# Nanobody swaps against an NTF2 fold immunity protein

The target is an NTF2 fold immunity protein from Acanthopleuribacteraceae.

Target sequence: MIDVKEAVRIASDHFTAFFEGKRVGEQLLEEVELSEDKKLWQITIGYDWQPGSGTASLGPGQRMFKVLHVDVETGAVLAMRKTTF

Starting nanobody, numbered sequentially along the chain: QVQLQESGGGLVQAGGSLRLSCATSTHTLDRYQMAWFRQAPGKEREFVAVLFWKSGVTDYANSVKNRFTISRDNAKNTVYLQMNSLKPEDTAVYYCAASRHLSFNWSASSFDNWGQGTQVTVSS

Co-folded model of the target and the binder:
């Protein structure tokens, strides 16, 4: 079974791989929770996103959030969804 | 900023139990992650336990797993550390800590609000 520390690592690695080559900033762990049925770790990551990925952009862009669902038993990332936080 | 005040430390025999309390300021803690750290003489502050206030998720250092329990009382805005089966190596100053954001580890540098600490001494 995957503990919270490993679930956070798995979620972070998945997020980083998904955004490889994209400009995202200030990645923060915002929330960690266990689903009601205790089968999923739900890991919320906040980040800064600039539409259009301009290399000359200044400032932090728009704050966005993803929640990752990590299977408690296998460590598989079952979903990564936009959320409001 | 949240203000933190620990209490409940003292002298206890090995094998005994002790409960620490951490009173917080009276504002909402929903976005906070609360932790206990400890510092023995000549050592750096060591992670003991973390609690995510809203979700109730907890984690522990391996050295205290199954002996210590972190918990909360929402109505009192208070965090507890129940310490059972105490050993002389648990002797330390225990600190309550808080942060609205965590890095992907629970090092002392990840927390920006700290209490003054309470001494726990475990005699053999």
């Amino acid at each position: 079974m995957i503990d919270v520390k490993e679930a956070v690592r798995i979620a972070s690695d998945h997020f980083t791989a998904f955004f490889e080559g994209k400009r995202v900033g200030e990645q923060l762990l915002e929330e960690v929770e266990l689903s009601e049925d205790k089968k999923l770790w739900q890991i919320t990551i906040g980040y800064d996103w600039q539409p259009g990925s301009g290399t000359a952009s200044l400032g932090p862009g728009q704050r966005m959030f993803k929640v990752l669902h990590v299977d408690v038993e296998t460590g598989a990332v079952l979903a990564m969804r936009k959320t409001t936080f | 900023q949240v203000q933190l005040q620990e209490s409940g430390g003292g002298l206890v025999q090995a094998g005994g139990s002790l409960r620490l309390s951490c009173a917080t300021s009276t504002h909402t803690l929903d976005r906070y992650q609360m932790a206990w750290f400890r510092q023995a003489p000549g050592k750096e502050r060591e992670f003991v336990a973390v609690l995510f206030w809203k979700s109730g998720v907890t984690d522990y250092a391996n050295s205290v797993k199954n002996r210590f329990t972190i918990s909360r009382d929402n109505a009192k805005n208070t965090v507890y550390l129940q310490m059972n089966s105490l050993k002389p190596e648990d002797t330390a100053v225990y600190y309550c800590a808080a942060s609205r954001h965590l890095s992907f580890n629970w090092s002392a540098s990840s927390f920006d609000n700290w209490g003054q600490g309470t001494q726990v001494t475990v005699s053999s």

All structures and outcomes here were computed, and none was measured in an experiment.

## CDR2 and the neighboring CDR1

Trial 1 was T58W, at a CDR2 threonine that only grazed the target's Val4. By the model, the variant was about as likely to bind as the starting design, which remained the current lead. Trp58 also just brushed Val4, so the extra bulk apparently found little to rest against.

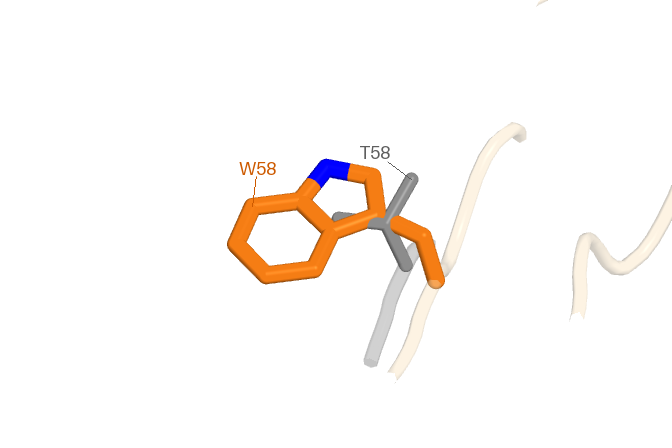
T58W, with the old side chain in gray and the new in orange; target residues are blue in these close-ups, though none is near enough to appear here. Here and below, any dashes link polar atoms that lie close in one sampled model; the description keeps to bonds found in a majority of the models.

Trial 2, F52Y, added a hydroxyl to a CDR2 ring that lay against the target's Val32. The model found this version less likely to bind and could not place it reliably. A polar group may be hard to accommodate at this hydrophobic contact. Phe52 stayed.

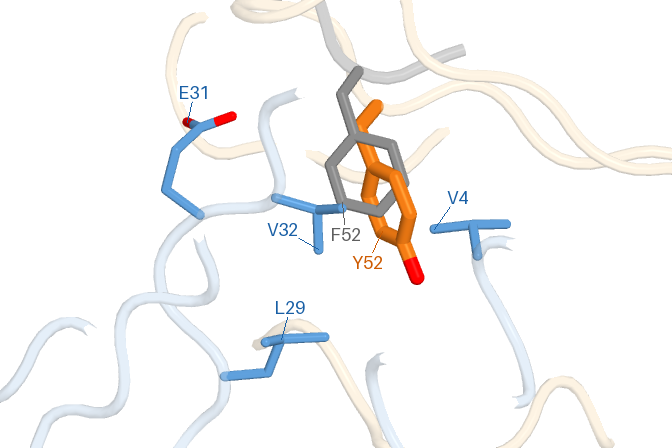
F52Y with the target's Val4, Leu29, Glu31 and Val32.

In trial 3, K54H replaced a CDR2 lysine that hardly reached the target's Glu31. The design became more likely to bind, by the model, and took over as the current lead. His54 packed against Glu31, the binder's Arg31 formed a salt bridge to that same glutamate, and its Phe104 gained contact with the target's Gln27 and Leu28. A compact ring may sit better here than a flexible lysine, despite the lysine's complementary charge.

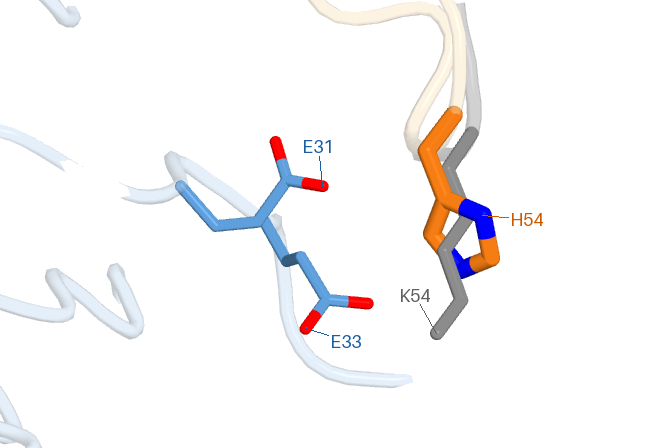
K54H beside the target's Glu31 and Glu33.

Trial 4 made the swap Q33K in CDR1, where the glutamine lightly touched the target's Glu30. The model rated it far less likely to bind, and it was dropped. No dependable pose emerged, so the cause is unclear, but a nearby acid was evidently not enough to make lysine suitable.

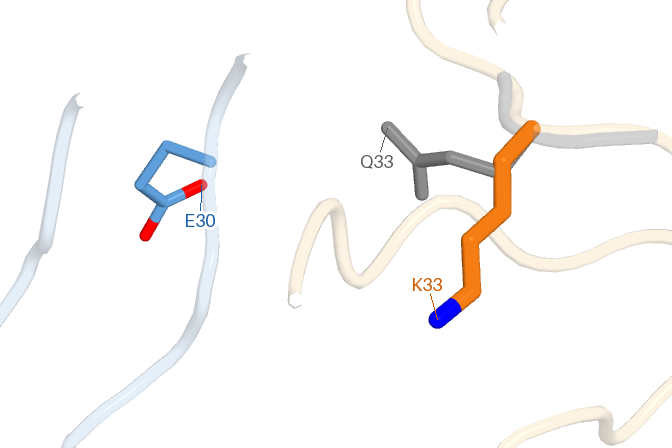
Q33K near the target's Glu30, with the variant laid onto the earlier design's pose.

## The hydrophobic patch and the strand beside it

Trial 5 was F104V in CDR3. The phenylalanine had spread across the target's Val8, Ser12, Gln27, Leu28, Leu29 and Ile45. By the model, the valine version was more likely to bind, and it became the current lead.

Val104 rested on the target's Arg9 instead, and contacts shifted elsewhere. The binder's Arg31 moved its salt bridge from Glu31 to Glu30 and hydrogen-bonded to the backbone of Phe85, while His54 gained a hydrogen bond to Glu31. The binder's His101 lost its packing on Leu28 and its hydrogen bond to Glu30. The smaller side chain may have let the whole nanobody settle differently, outweighing the contacts given up.

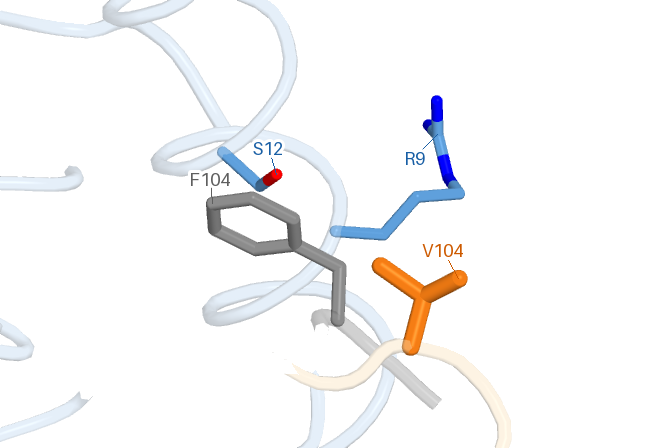
F104V with the target's Arg9 and Ser12, the old binder laid onto the new pose.

Trial 6, S55A, removed a CDR2 hydroxyl. The serine had hydrogen-bonded to the target's Glu31 and the backbone of Val32, and packed on Glu33. Binding was far less likely, by the model, so Ser55 was retained. Alanine kept only the Glu33 contact. The binder's Arg31 also lost its bonds to Glu30 and Phe85, and its Arg100 came off Leu28. The hydroxyl probably helps hold the nanobody in register along the target's strand.

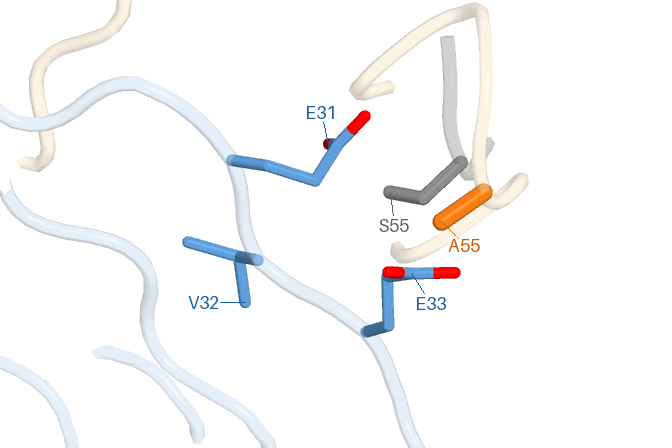
S55A with the target's Glu31, Val32 and Glu33.

Trial 7 put L102R into CDR3, where the leucine nestled against the target's Ser12, Gln27, Leu29 and Ile45. The model judged it far less likely to bind than the current lead, which stood. Arg102 made only a backbone-to-backbone hydrogen bond with Leu29. New contacts from the binder's Asp59 and His101 came with the loss of the bonds made by its Arg31 and His54. A charged side chain seems a poor replacement for leucine on this largely hydrophobic patch.

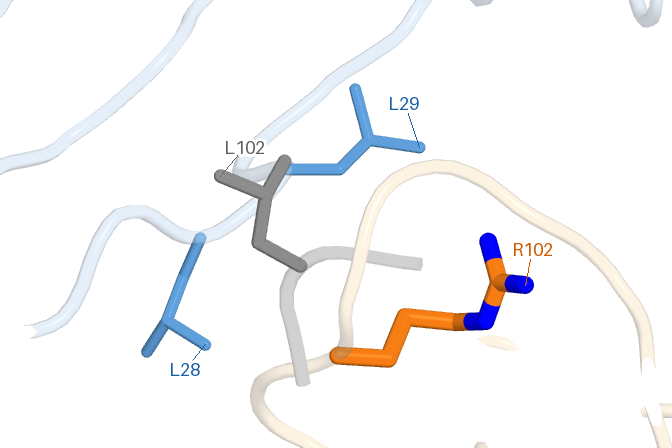
L102R with the target's Leu28 and Leu29, the old binder laid onto the new pose.

## Across the CDR2 face and out to the helix

Trial 8 combined F52L/H54K. Phe52 had packed on the target's Leu29 and Val32, and His54 had both packed on and hydrogen-bonded to Glu31. The pair was far less likely to bind, by the model, and was discarded. It gave no trustworthy pose. Reversing the earlier gain at position 54 may have contributed, as may losing the broad ring at 52, but the effects could not be separated.

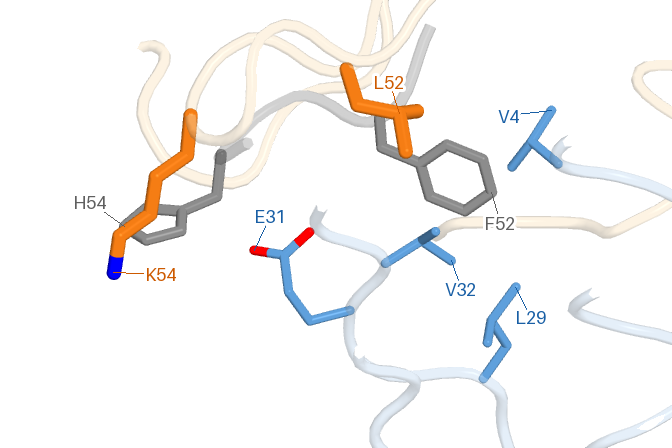
F52L/H54K with the target's Val4, Leu29, Glu31 and Val32.

Trial 9, N105Q, lengthened a CDR3 side chain that skimmed the target's helix at Lys5. The modelled likelihood of binding was essentially unchanged, and the current lead kept Asn105. Glutamine made the same faint contact, suggesting that the extra reach added nothing useful.

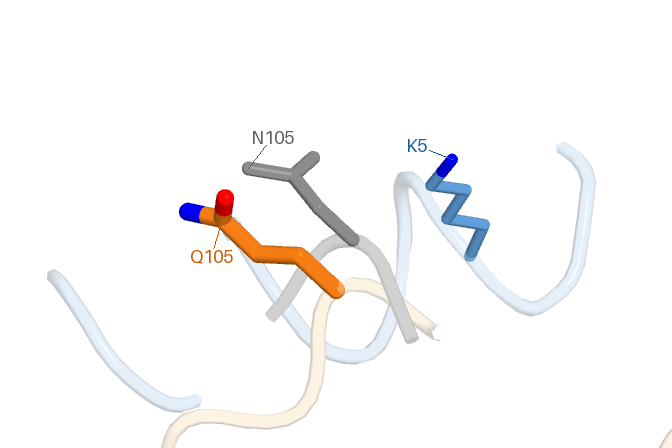
N105Q near the target's Lys5.

Trial 10 was T58S/D59E in CDR2. Thr58 had little contact with the target's Val4, whereas Asp59 packed against it. By the model, the result was far less likely to bind, and neither swap was kept.

Ser58 remained peripheral. Glu59 lay on Val4 and Lys5 but came close to the target's Asp3, a possible source of repulsion. The binder's Arg31 switched back from Glu30 to Glu31 and lost its Phe85 hydrogen bond, and His54 lost its bond to Glu31. New contacts from the binder's Gln33 and Phe52 apparently did not compensate. Neither swap was tested alone.

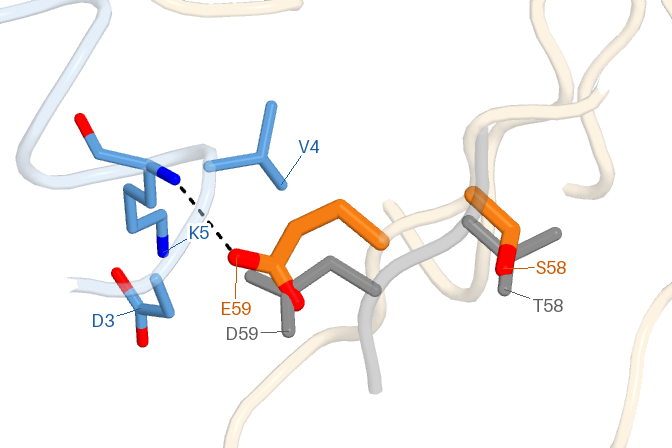
T58S/D59E with the target's Asp3, Val4 and Lys5.

Trial 11 introduced S55R/N105K, replacing the serine bonded to the target's Glu31 and Val32 and the asparagine at the edge of Lys5. The model made this pair far less likely to bind, leaving the current lead in place. No reliable pose was found. Losing the serine hydroxyl is a plausible cause, given S55A, although a lysine facing the target's Lys5 could also have hurt.

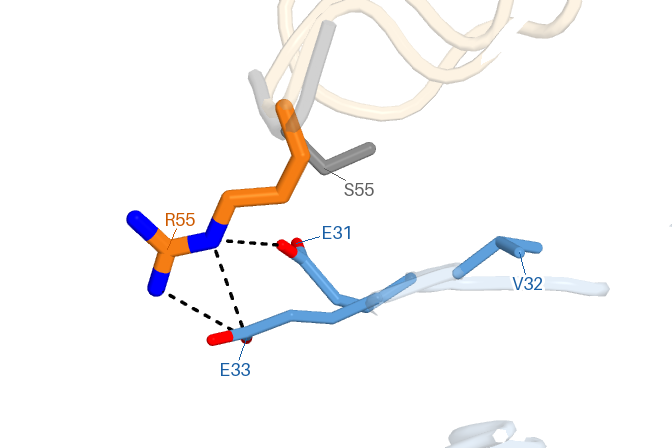
S55R with the target's Glu31, Val32 and Glu33.

Trial 12, H54Y/V57I, enlarged two CDR2 residues. His54 was hydrogen-bonded to the target's Glu31, and Val57 sat among Val4, Val32, Glu33 and Trp41. This variant was less likely to bind, by the model, and was set aside. Tyr54 still packed on Glu31 but made no hydrogen bond, while Ile57 kept only Val4 and Trp41. Either loss could account for the decline, and both hint that the smaller residues fitted more closely.

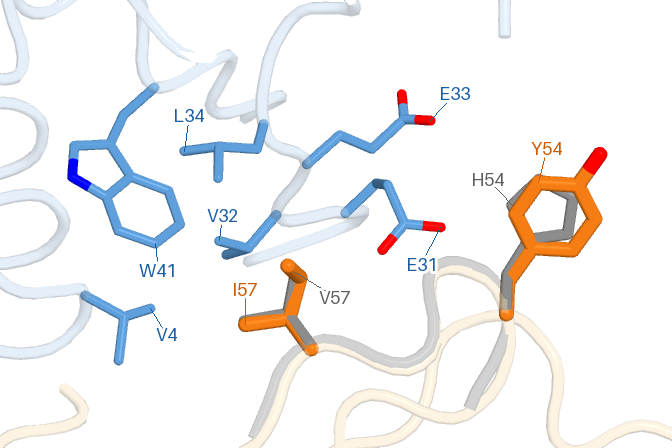
H54Y/V57I with the target's Val4, Glu31, Val32, Glu33, Leu34 and Trp41.

## CDR1 and the target's C-terminal end

Trial 13 was R31T. The binder's Arg31 formed a salt bridge with the target's Glu30, lay against Phe85 and hydrogen-bonded to its backbone. With threonine, the design was far less likely to bind, by the model, so the arginine stayed. Thr31 made no consistent contact, and the binder's Leu102 slipped off Ser12. Threonine presumably lacked both the reach and the charge to link those two parts of the target.

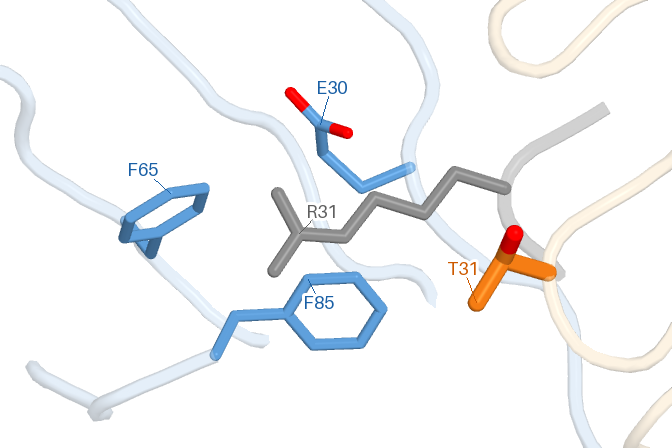
R31T with the target's Glu30, Phe65 and Phe85.

Trial 14 paired R31F/F52M, changing that same arginine along with the ring on the target's Leu29 and Val32. The model ranked it far less likely to bind, and it was not carried forward. There was no convincing pose to inspect. Phenylalanine cannot form the arginine's salt bridge, which may be explanation enough, but the methionine's share is unknown.

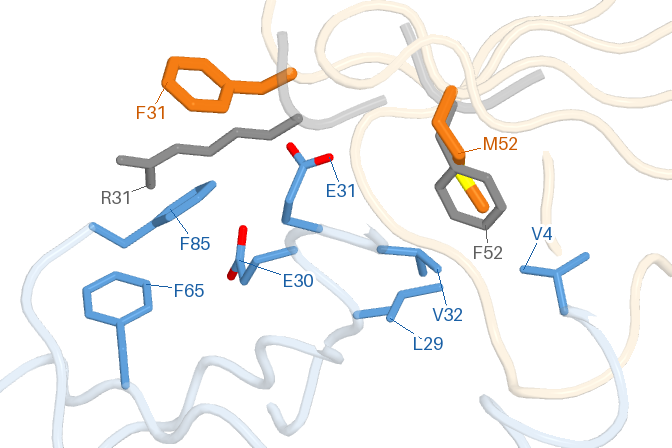
R31F/F52M with the target's Leu29, Glu30, Val32 and Phe85 among the surrounding residues.

Trial 15 tried R31Y alone, putting a ring with a hydroxyl in place of the arginine that linked the target's Glu30 and Phe85. It was far less likely to bind, by the model, and the current lead was unchanged. The model settled on no clear pose. Together with the threonine and phenylalanine variants, this suggests that the position needs a long, positively charged side chain, and that bulk is no substitute.

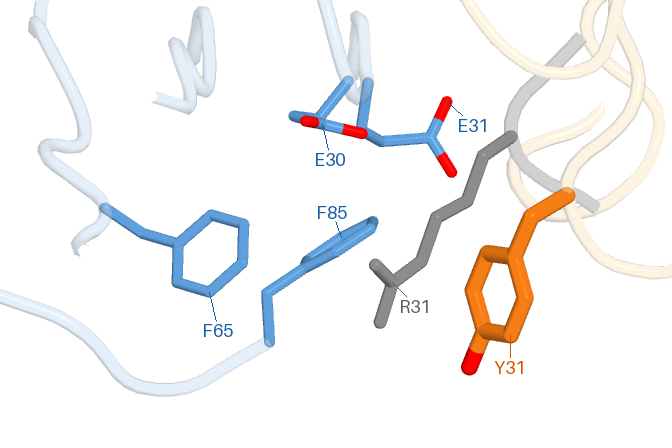
R31Y with the target's Glu30, Glu31, Phe65 and Phe85.

## Along the CDR3 loop

Trial 16 was H101R/S107P. His101 only brushed the target's Leu28 and Leu29, and Ser107 had no lasting contact. By the model, this design was more likely to bind, and it became the current lead with both swaps. Arg101 was just as peripheral and Pro107 stayed off the target, so the contacts do not explain the gain. Proline might stiffen the loop, or arginine might suit the acidic strand nearby, but neither was tested separately.

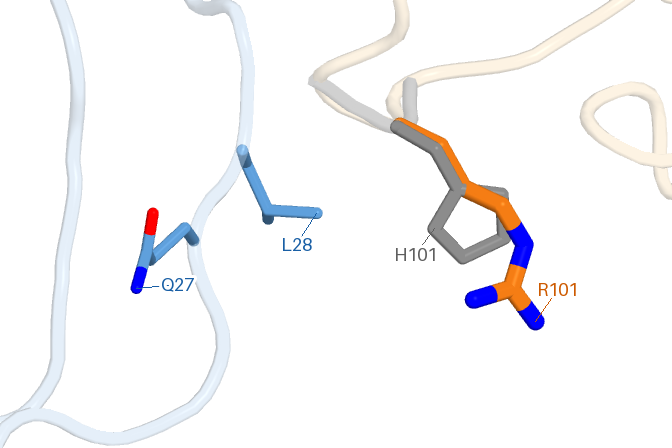
H101R near the target's Gln27 and Leu28.

Trial 17 made R101Y/V104E, replacing the arginine at the fringe of the target's Leu28 and Leu29 and the valine resting on Arg9. The model found it far less likely to bind, and both swaps were rejected. Tyr101 packed on Leu28. Glu104 lay against Arg9 without forming a salt bridge and sat close to the target's Asp13. Repulsion there is a reasonable suspect, though losing Arg101 may also have mattered.

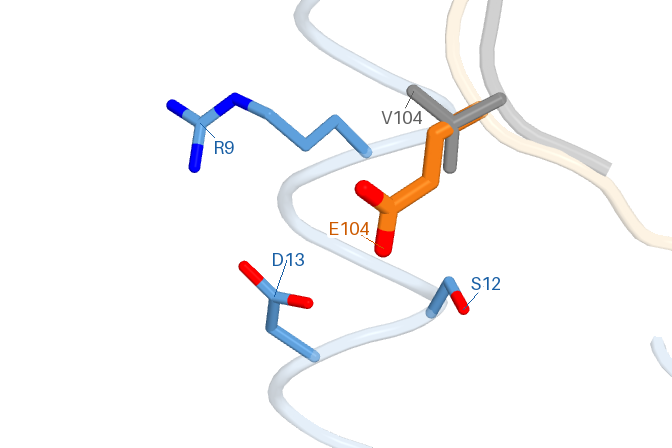
V104E with the target's Arg9, Ser12 and Asp13.

## What this target wants from a binder

The best design came from trial 16 and carried K54H/H101R/F104V/S107P. By the model, it was far more likely to bind than the starting nanobody, with moderate confidence in the predicted interface.

Final sequence: QVQLQESGGGLVQAGGSLRLSCATSTHTLDRYQMAWFRQAPGKEREFVAVLFWHSGVTDYANSVKNRFTISRDNAKNTVYLQMNSLKPEDTAVYYCAASRRLSVNWPASSFDNWGQGTQVTVSS

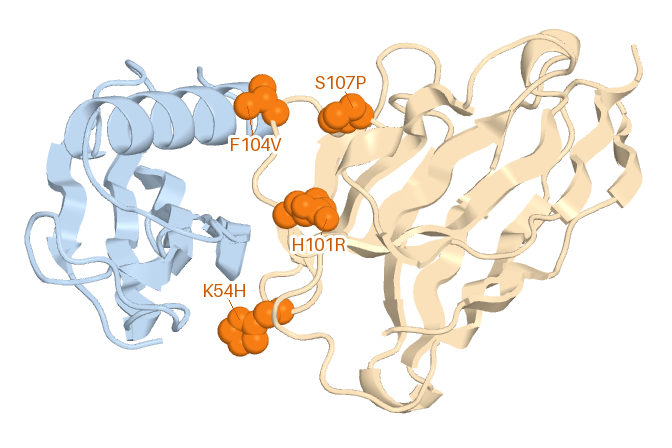
The final complex, with the target in pale blue, the binder in pale orange and the side chains that differ from the start as orange spheres.

The predictions favor specific polar contacts along the target's acidic strand from Glu30 to Glu33. The binder's Arg31 supplies the length and charge to span Glu30 and Phe85, His54 offers a compact hydrogen-bonding ring to Glu31, and Ser55 provides a small polar link to the Val32 backbone. The binder's Arg100, never swapped, also pairs with Glu30 and bonds to the Leu29 backbone.

Beside these, the predictions favor closely fitted hydrophobic side chains: the binder's Phe52 on Leu29 and Val32, Val57 between Val4 and Trp41, and Leu102 on the patch around Leu29 and Ile45. At the target's helix, a small valine at binder position 104 was preferred to phenylalanine, with Asn105 and the untested Trp106 resting on Lys5. Arg101 and Pro107 are supported only as a pair, and the single swaps at positions 58 and 105 made little difference.

The predictions argue against replacing the binder's Arg31 or Ser55, adding a hydroxyl at 52, or putting a positive charge at 33 or 102. Glutamate at 59 or 104, near the target's Asp3 and Asp13 respectively, also looks risky, although each was tried only alongside another swap.